# Fitting a minibinder to a Streptomyces toxin

A methionine projects from a helix of the target, with hydrophobic neighbours around it and a charged loop nearby. This site belongs to a RelE/ParE family toxin from a Streptomyces type II toxin-antitoxin system, and an 86-residue minibinder meets it with two helices.

Target sequence: MTATAPGYTHVFSVEARAEYQGLSPQDRALVDMAVGLLEKDPYPDKGTAPEGPDARRAFINGDLSLRYGVHRHHLVIAEINGRADRDFLFGSDR

Starting binder: MSREEVKAELEDIIEEAFAGPLAIFASLIKRYRKRGDEEGIKEAIKSFRKQFRKAVKLFLKQYGLEVSEEDLEEIIDESIEKAANQ

Backbone model:
């Protein structure tokens, strides 16, 4: 059996870069964790799903997700969706 | 509520907040285990634990949640063990 291919290098699209920069520190940390893992294996059995023929979605938490794809040896992060607007996930607002 | 009940509830909150990365991590470990790559497993756990601990501390600080260092390490280790043994 051949060795697993070398890891991928991620690249943010212009839109994804802007979205990333607007995230809270916690949400950026979540995205960083997911991206780092996807660089090792872009096609995990759990936590991601196909989204059309050339893209996939990684589910980060309740509403936060990434749209990404592989091009050559790059993991292209195309969109970061869901939680960029407001972070009310698990805080108790009474 | 007892300290154990508070810790268990916090554990649930953290696992839900980090569900995505934990699921992806579990898949990676399963793949390494299938191919017998024990060194890869050890390195992946060590690397993920470092990132996870840092991210959990940020999460707790952001939401004003306090936990002893001892309980924090237990929560982190339990979460990783659960994910790695899926």
């Amino acid at each position: 059996m051949t060795a697993t291919a070398p890891g991928y290098t991620h690249v943010f699209s212009v839109e994804a870069r802007a979205e990333y920069q607007g995230l809270s520190p916690q949400d950026r940390a979540l995205v960083d964790m997911a991206v780092g893992l996807l660089e090792k294996d872009p096609y995990p059995d759990k936590g991601t799903a196909p989204e059309g023929p050339d893209a996939r979605r990684a589910f980060i938490n309740g509403d936060l997700s990434l749209r990404y794809g592989v091009h050559r040896h790059h993991l292209v992060i195309a969109e970061i969706n869901g939680r960029a607007d407001r972070d009310f996930l698990f805080g108790s607002d009474r | 509520m007892s300290r154990e009940e508070v810790k268990a509830e916090l554990e649930d909150i953290i696992e839900e907040a980090f569900a995505g990365p934990l699921a992806i991590f579990a898949s990676l470990i399963k793949r390494y285990r299938k191919r017998g790559d024990e060194e890869g497993i050890k390195e992946a756990i060590k690397s993920f634990r470092k990132q996870f601990r840092k991210a959990v501390k940020l999460f707790l600080k952001q939401y004003g949640l306090e936990v002893s260092e001892e309980d924090l390490e237990e929560i982190i280790d339990e979460s990783i063990e659960k994910a790695a043994n899926q």

All structures and binding outcomes here are computed, not measured. Target residues are labelled as such, and all others belong to the binder. Each variant is made from the running best and compared with it.

## The charged loop and its surroundings

Problem: Arg31, on helix 1, forms a salt bridge with target Asp41, while Gln62, on helix 2, only grazes target Gln26. Characterise the binding outcome of Arg31 to Lys with Gln62 to Asn.

Solution: Improved binding is predicted, and this becomes the running best. Lys31 keeps the salt bridge and adds a hydrogen bond to the backbone of target Tyr43, while Asn62 makes one to target Gln26. Either bond may help, but the two mutations cannot be credited separately.

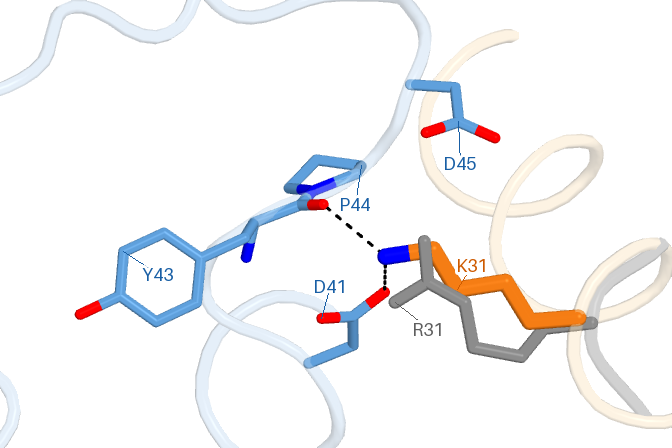
Arg31 to Lys, with the old side chain gray, the new one orange, and target Asp41, Tyr43, Pro44 and Asp45 blue. In every panel, a dashed line is a polar contact in that particular model; a bond that most other predictions lack is treated as absent in the text.

Problem: Glu43, on helix 2, has no lasting contact with the target. Is the Glu43 to Ser variant predicted to be the better binder?

Solution: No, it is predicted comparable and is not kept. Serine makes no lasting contact either, which probably explains the indifference.

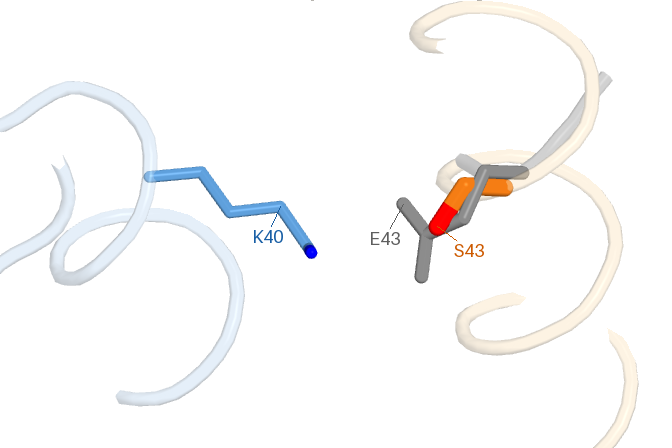
Glu43 to Ser, shown with target Lys40.

Problem: Ile24, on helix 1, rests against target Leu37, Pro44 and Gly47. How would you characterise the impact of Ile24 to Met on the bound state?

Solution: The modelled bound state is stabilised, and Met24 joins the running best. It touches target Ala34, Leu37, Leu38, Pro44 and Ala58. The longer, unbranched side chain seems to reach further into the hydrophobic space between the target's helix and strand.

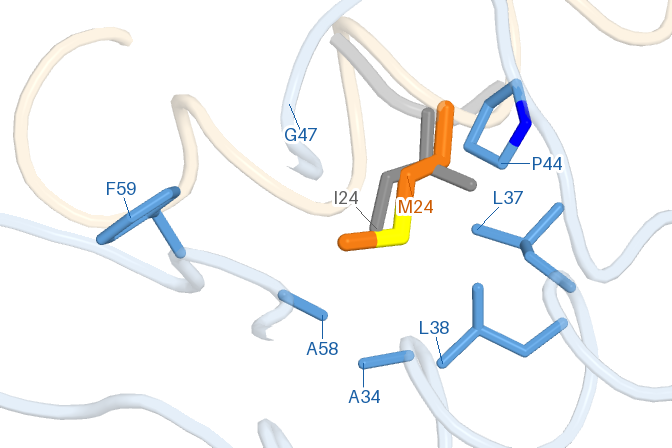
Ile24 to Met among target Ala34, Leu37, Leu38, Pro44 and Ala58.

## Along the target helix

Problem: Phe18, on helix 1, covers target Leu30 and Met33, and Leu58, on helix 2, touches target Gln26. Tell me whether Phe18 to Asn with Leu58 to Phe affects binding.

Solution: It doesn't appear to in the prediction, so neither is kept. Asn18 nearly loses contact, while Phe58 lies against target Pro25 and Gln26. A gain on one helix may offset a loss on the other.

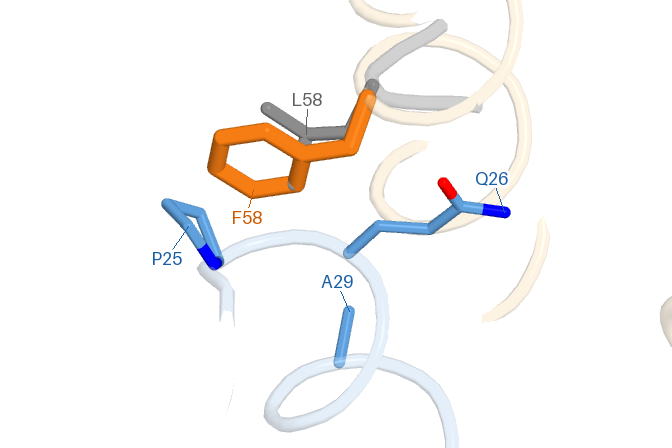
Leu58 to Phe beside target Pro25, Gln26 and Ala29.

Problem: On helix 1, Phe25 leans on target Leu37 and Leu28 on target Lys40. Predict the consequence of Phe25 to Val with Leu28 to Ala for target engagement.

Solution: Much weaker engagement is predicted, and the running best stands. Val25 still reaches target Leu37, but Ala28 has no stable contact, and Met24 loses target Pro44. Shrinking two neighbouring side chains probably leaves this face underpacked.

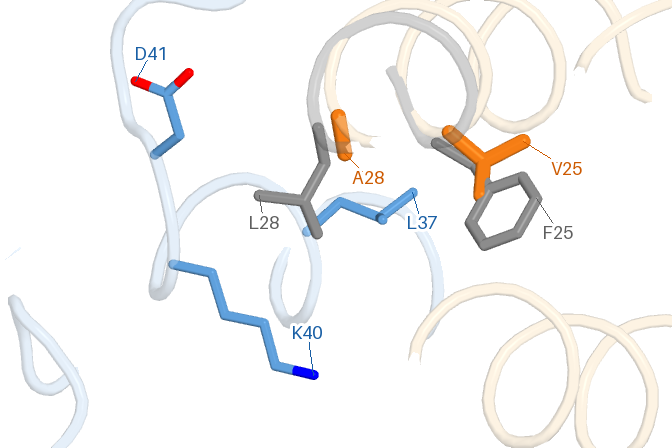
Leu28 to Ala and Phe25 to Val, with target Leu37, Lys40 and Asp41.

Problem: Ala19, on helix 1, skims target Ile60, and Leu28 meets target Lys40. Characterise the binding outcome of Ala19 to Asn with Leu28 to Phe.

Solution: Severely impaired binding is predicted, and both are dropped. Asn19 remains peripheral, Phe28 contacts target Asp41 instead, and Met24 loses target Ala58. The ring may fit poorly, or asparagine, a weak helix former, may disturb helix 1.

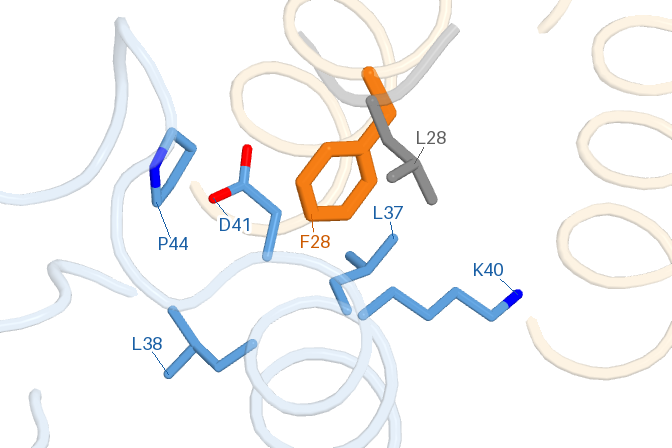
Leu28 to Phe near target Leu37, Lys40, Asp41 and Pro44.

Problem: Phe18 lies on target Leu30 and Met33. Further along helix 1, Ser27 touches target Pro44 and hydrogen-bonds to the backbone of target Asp45. Is Phe18 to Asp with Ser27 to Val predicted to bind better?

Solution: No, it is predicted worse and is discarded. Asp18 hardly reaches the target, and Val27 touches target Pro44 and Lys46 but has no hydroxyl for the bond. That loss, or a charge beside a hydrophobic patch, could be responsible.

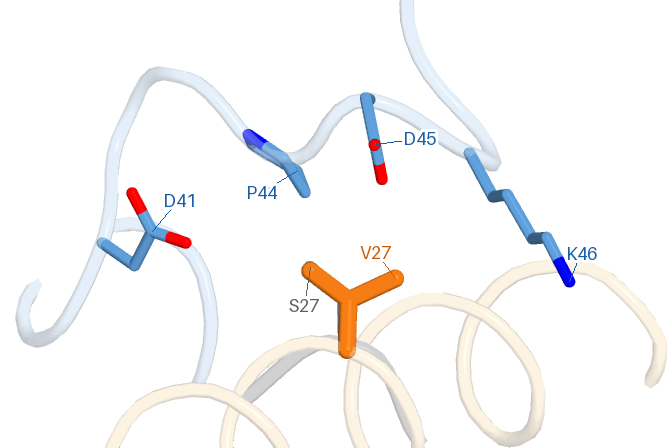
Ser27 to Val beside target Pro44, Asp45 and Lys46.

Problem: Phe25 contacts target Leu37, and Gln51, on helix 2, contacts target Met33. What is the impact of Phe25 to Leu with Gln51 to Phe on the bound state?

Solution: The modelled bound state is strongly destabilised, so neither carries forward. Both residues keep their partners, although the backbone of Ala17 loses a hydrogen bond to target Asn61. The contacts do not readily explain so large a drop.

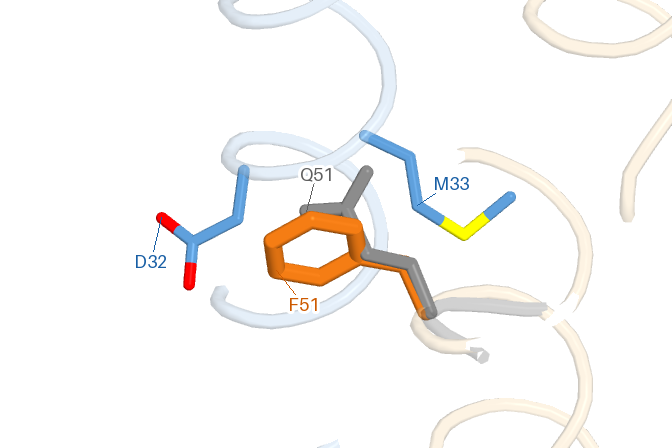
Gln51 to Phe beside target Asp32 and Met33.

## Around the central methionine

Problem: On helix 1, the backbone of Ala17 bonds to target Asn61, and Pro21 sits against target Met33 and Ile60. Tell me whether Ala17 to Gly with Pro21 to Leu affects binding.

Solution: It seems to: predicted binding improves, and both enter the running best. Gly17 keeps the bond, while Leu21 adds target Leu30 and Ala34 to proline's partners. Met24 shifts from target Ala34 and Leu37 towards target Gly47 and Thr48. Leucine plausibly fills the hydrophobic centre better, though glycine may also contribute.

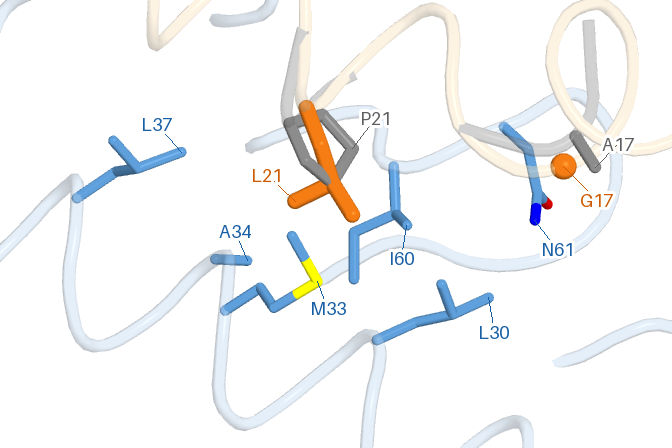
Pro21 to Leu and Ala17 to Gly, with target Leu30, Met33, Ala34, Ile60 and Asn61.

Problem: Gln51 touches target Met33, and Asn62 hydrogen-bonds to target Gln26. Predict the consequence of Gln51 to Ser with Asn62 to Gln for engagement.

Solution: No real change is expected, and the running best stays. Ser51 only brushes target Met33, and Gln62 touches target Gln26 without the bond. Neither original interaction seems essential.

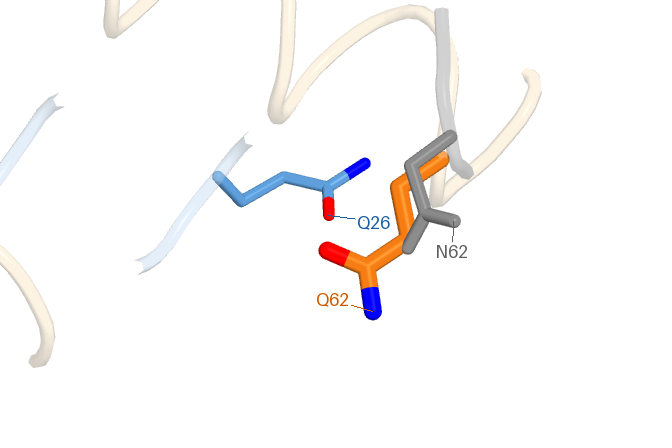
Asn62 to Gln beside target Gln26.

Problem: Phe48, on helix 2, spans target Met33 and Leu37, while Asn62 bonds to target Gln26. Characterise the binding outcome of Phe48 to Ile with Asn62 to Arg.

Solution: Predicted binding is essentially unchanged, and neither is adopted. Ile48 retains only target Met33, and Arg62 lacks the hydrogen bond. New contacts may compensate: Leu21 reaches target Leu37, and the backbone of Leu58 bonds to target Gln26.

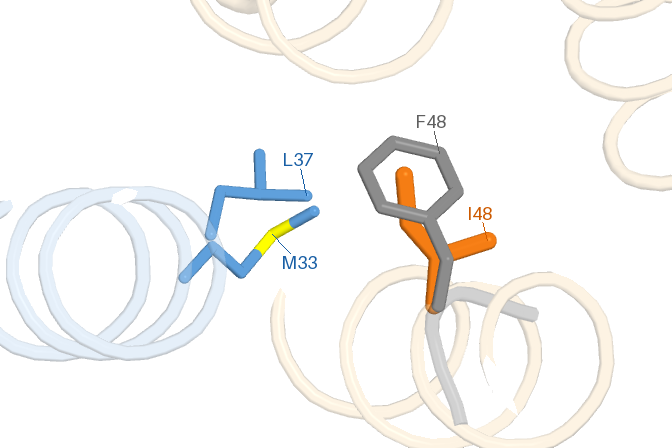
Phe48 to Ile, with target Met33 and Leu37.

Problem: Leu21 nestles among target Leu30, Met33, Ala34 and Ile60, and Phe48 covers target Met33 and Leu37. Is Leu21 to Trp with Phe48 to Leu predicted to bind better?

Solution: No, it is predicted worse and is set aside. Trp21 bonds to the backbone of target Met33 and reaches target Leu37, but gives up target Leu30, Ala34 and Ile60. Leu48 keeps only target Leu37. Tryptophan may be too bulky here, though its effect is not isolated.

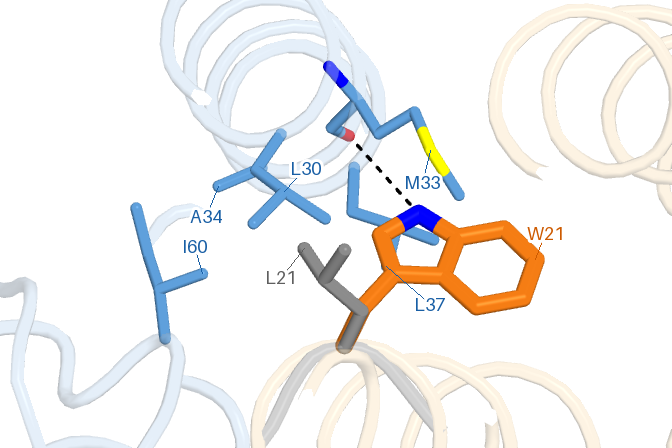
Leu21 to Trp among target Leu30, Met33, Ala34, Leu37 and Ile60.

Problem: Gln51 lies against target Met33. How would you characterise the impact of Gln51 to Val on the bound state?

Solution: The modelled bound state is about as stable, and Gln51 stays. Valine makes the same contact, suggesting that the amide is unnecessary and that extra hydrophobicity adds little.

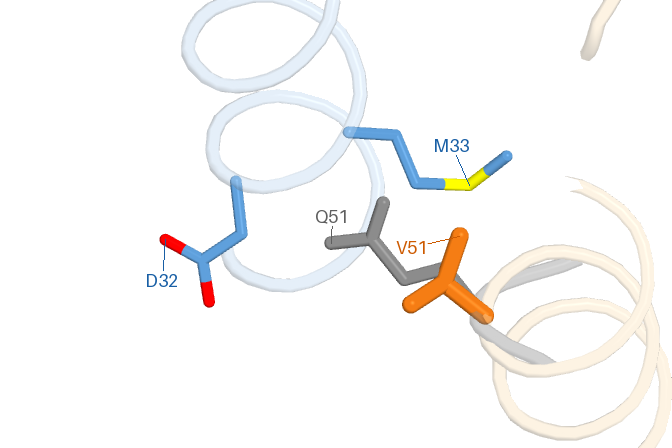
Gln51 to Val beside target Asp32 and Met33.

## The rim of the site

Problem: Lys31 pairs with target Asp41, and Gln51 touches target Met33. Tell me whether Lys31 to Glu with Gln51 to Asp affects binding.

Solution: It doesn't appear to in the model, and neither is kept. Asp51 holds its contact, while Glu31 loses the salt bridge. However, Lys30 now pairs with target Asp45, and Ser27 rearranges its hydrogen bonds to the loop, which may make up the difference.

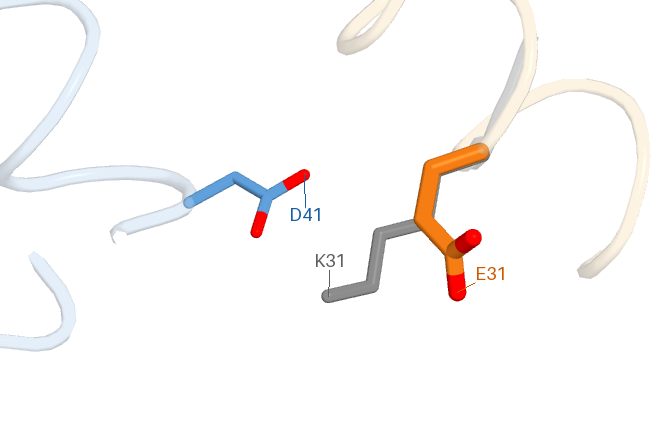
Lys31 to Glu, shown with target Asp41.

Problem: Leu28 rests on target Lys40, and the binder's Phe59, on helix 2, on target Gln26 and Leu30. Predict the consequence of Leu28 to Lys with Phe59 to Tyr for engagement.

Solution: Weaker engagement is predicted, so both are dropped. Each keeps its partners, and Tyr59 adds a hydrogen bond to target Asp27, but Phe25 loses target Leu37. Placing lysine against another lysine may unsettle the nearby packing, though tyrosine could share the blame.

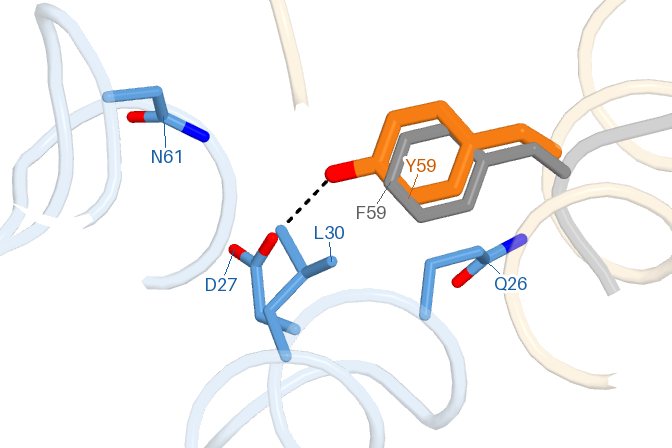
Phe59 to Tyr near target Gln26, Asp27 and Leu30.

Problem: Leu58 now only skirts target Pro25, Gln26 and Ala29. Characterise the binding outcome of Leu58 to Val.

Solution: Impaired binding is predicted, and Leu58 remains. Val58 contacts target Gln26, but Asn62 no longer packs there and Met24 loses target Gly47. Valine branches close to the backbone and suits helices less well, so it may alter how the binder sits.

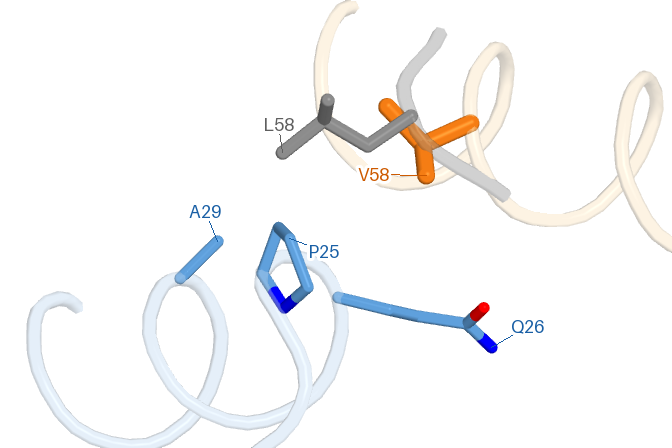
Leu58 to Val beside target Pro25, Gln26 and Ala29.

Problem: The backbone of Gly17 bonds to target Asn61, and Asn62 bonds to target Gln26. Is Gly17 to Ala with Asn62 to Asp predicted to bind better?

Solution: No, it is predicted worse and is not kept. Both bonds disappear, and the binder's Phe59 loses target Gln26 and Leu30. Alanine makes the backbone bond in earlier variants, and losing the bond at 62 is tolerated elsewhere, so the combined losses or the new negative charge may be the cause.

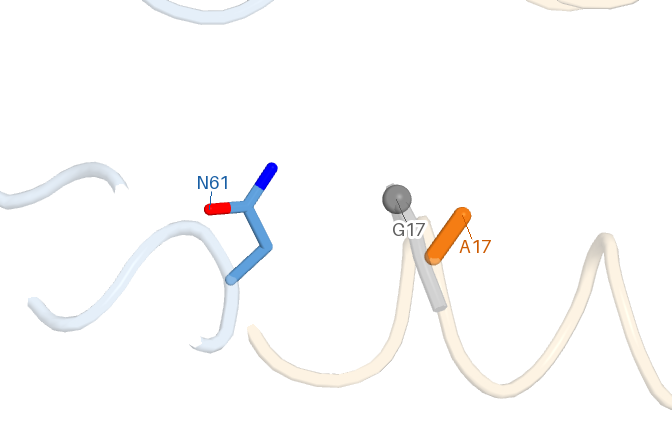
Gly17 to Ala beside target Asn61.

Problem: Ala19 grazes target Ile60, and the binder's Phe59 covers target Gln26 and Leu30. What is the impact of Ala19 to Trp with Phe59 to His on the bound state?

Solution: Its predicted stability is essentially unaltered, and the running best stands. Trp19 reaches the target's own Phe59 and Asn61, while His59 preserves both contacts. The added packing may count for little, or may balance the cost of a more polar ring.

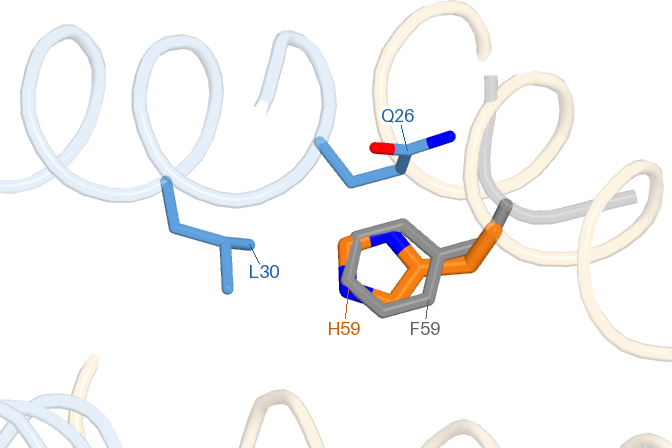
Phe59 to His, with target Gln26 and Leu30.

Problem: Glu16, on helix 1, hardly reaches target Asn61 and Gly62, while Gln51 touches target Met33. Tell me whether Glu16 to Lys with Gln51 to Gly affects binding.

Solution: It doesn't appear to in the prediction, and neither is adopted. Lys16 and Gly51 make only glancing contacts, suggesting that neither original side chain bears much load.

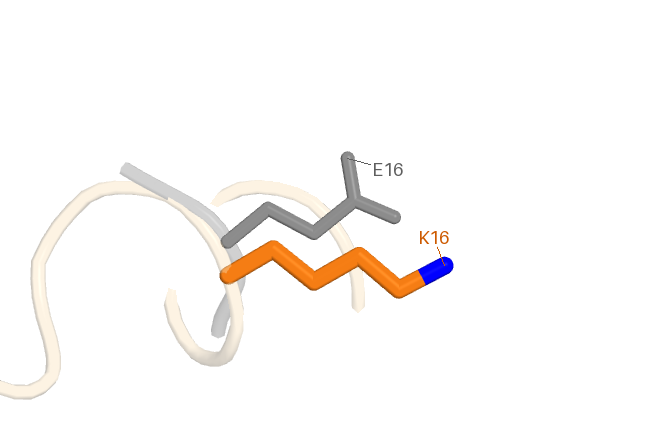
Glu16 to Lys, with no target residue close enough to be drawn.

## The interface as a whole

The overall best design carries Ala17 to Gly, Pro21 to Leu, Ile24 to Met, Arg31 to Lys and Gln62 to Asn. It is predicted to bind far better than the starting design, and its interface is modelled with confidence.

Final binder: MSREEVKAELEDIIEEGFAGLLAMFASLIKKYRKRGDEEGIKEAIKSFRKQFRKAVKLFLKNYGLEVSEEDLEEIIDESIEKAANQ

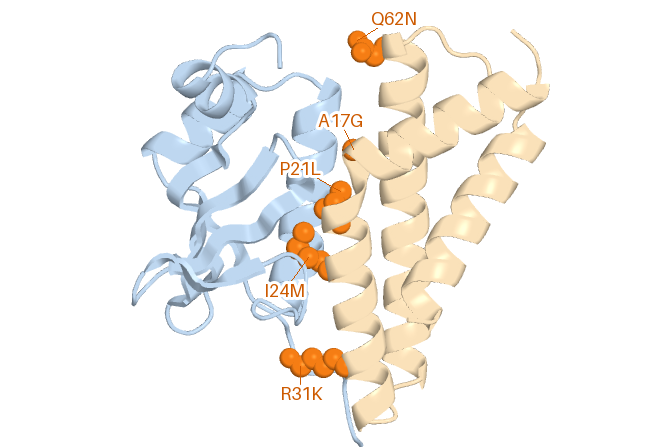
The final complex, with the target pale blue, the binder pale orange, and side chains that differ from the start as orange spheres.

The predictions favor flexible hydrophobic side chains at the centre of helix 1: Leu21 between target Met33 and Ile60, and Met24 against target Leu38 and Pro44. Of these, only Met24 shows its benefit as a single mutation. Phe18, Phe48 and Phe52 complete the cover over target Met33. Phe25 and Leu28, facing target Leu37 and Lys40, are worth preserving, since every variant that changes either is predicted worse, although always with a second mutation present.

Around this core, the favored design uses backbone hydrogen bonds from Gly17 and Gly20 to target Asn61 and Ile60, a small hydroxyl side chain at 27, leucine at 58 and a ring at 59. The polar bonds of Lys31 and Asn62 appear replaceable, positions 16 and 43 accept the changes tried, and position 51 tolerates several smaller residues.

The predictions disfavor valine at 58. With less certainty, because the mutations come in pairs, they also argue against smaller side chains at 25, replacing leucine at 28, tryptophan at 21, phenylalanine at 51, and aspartate at 18 or 62.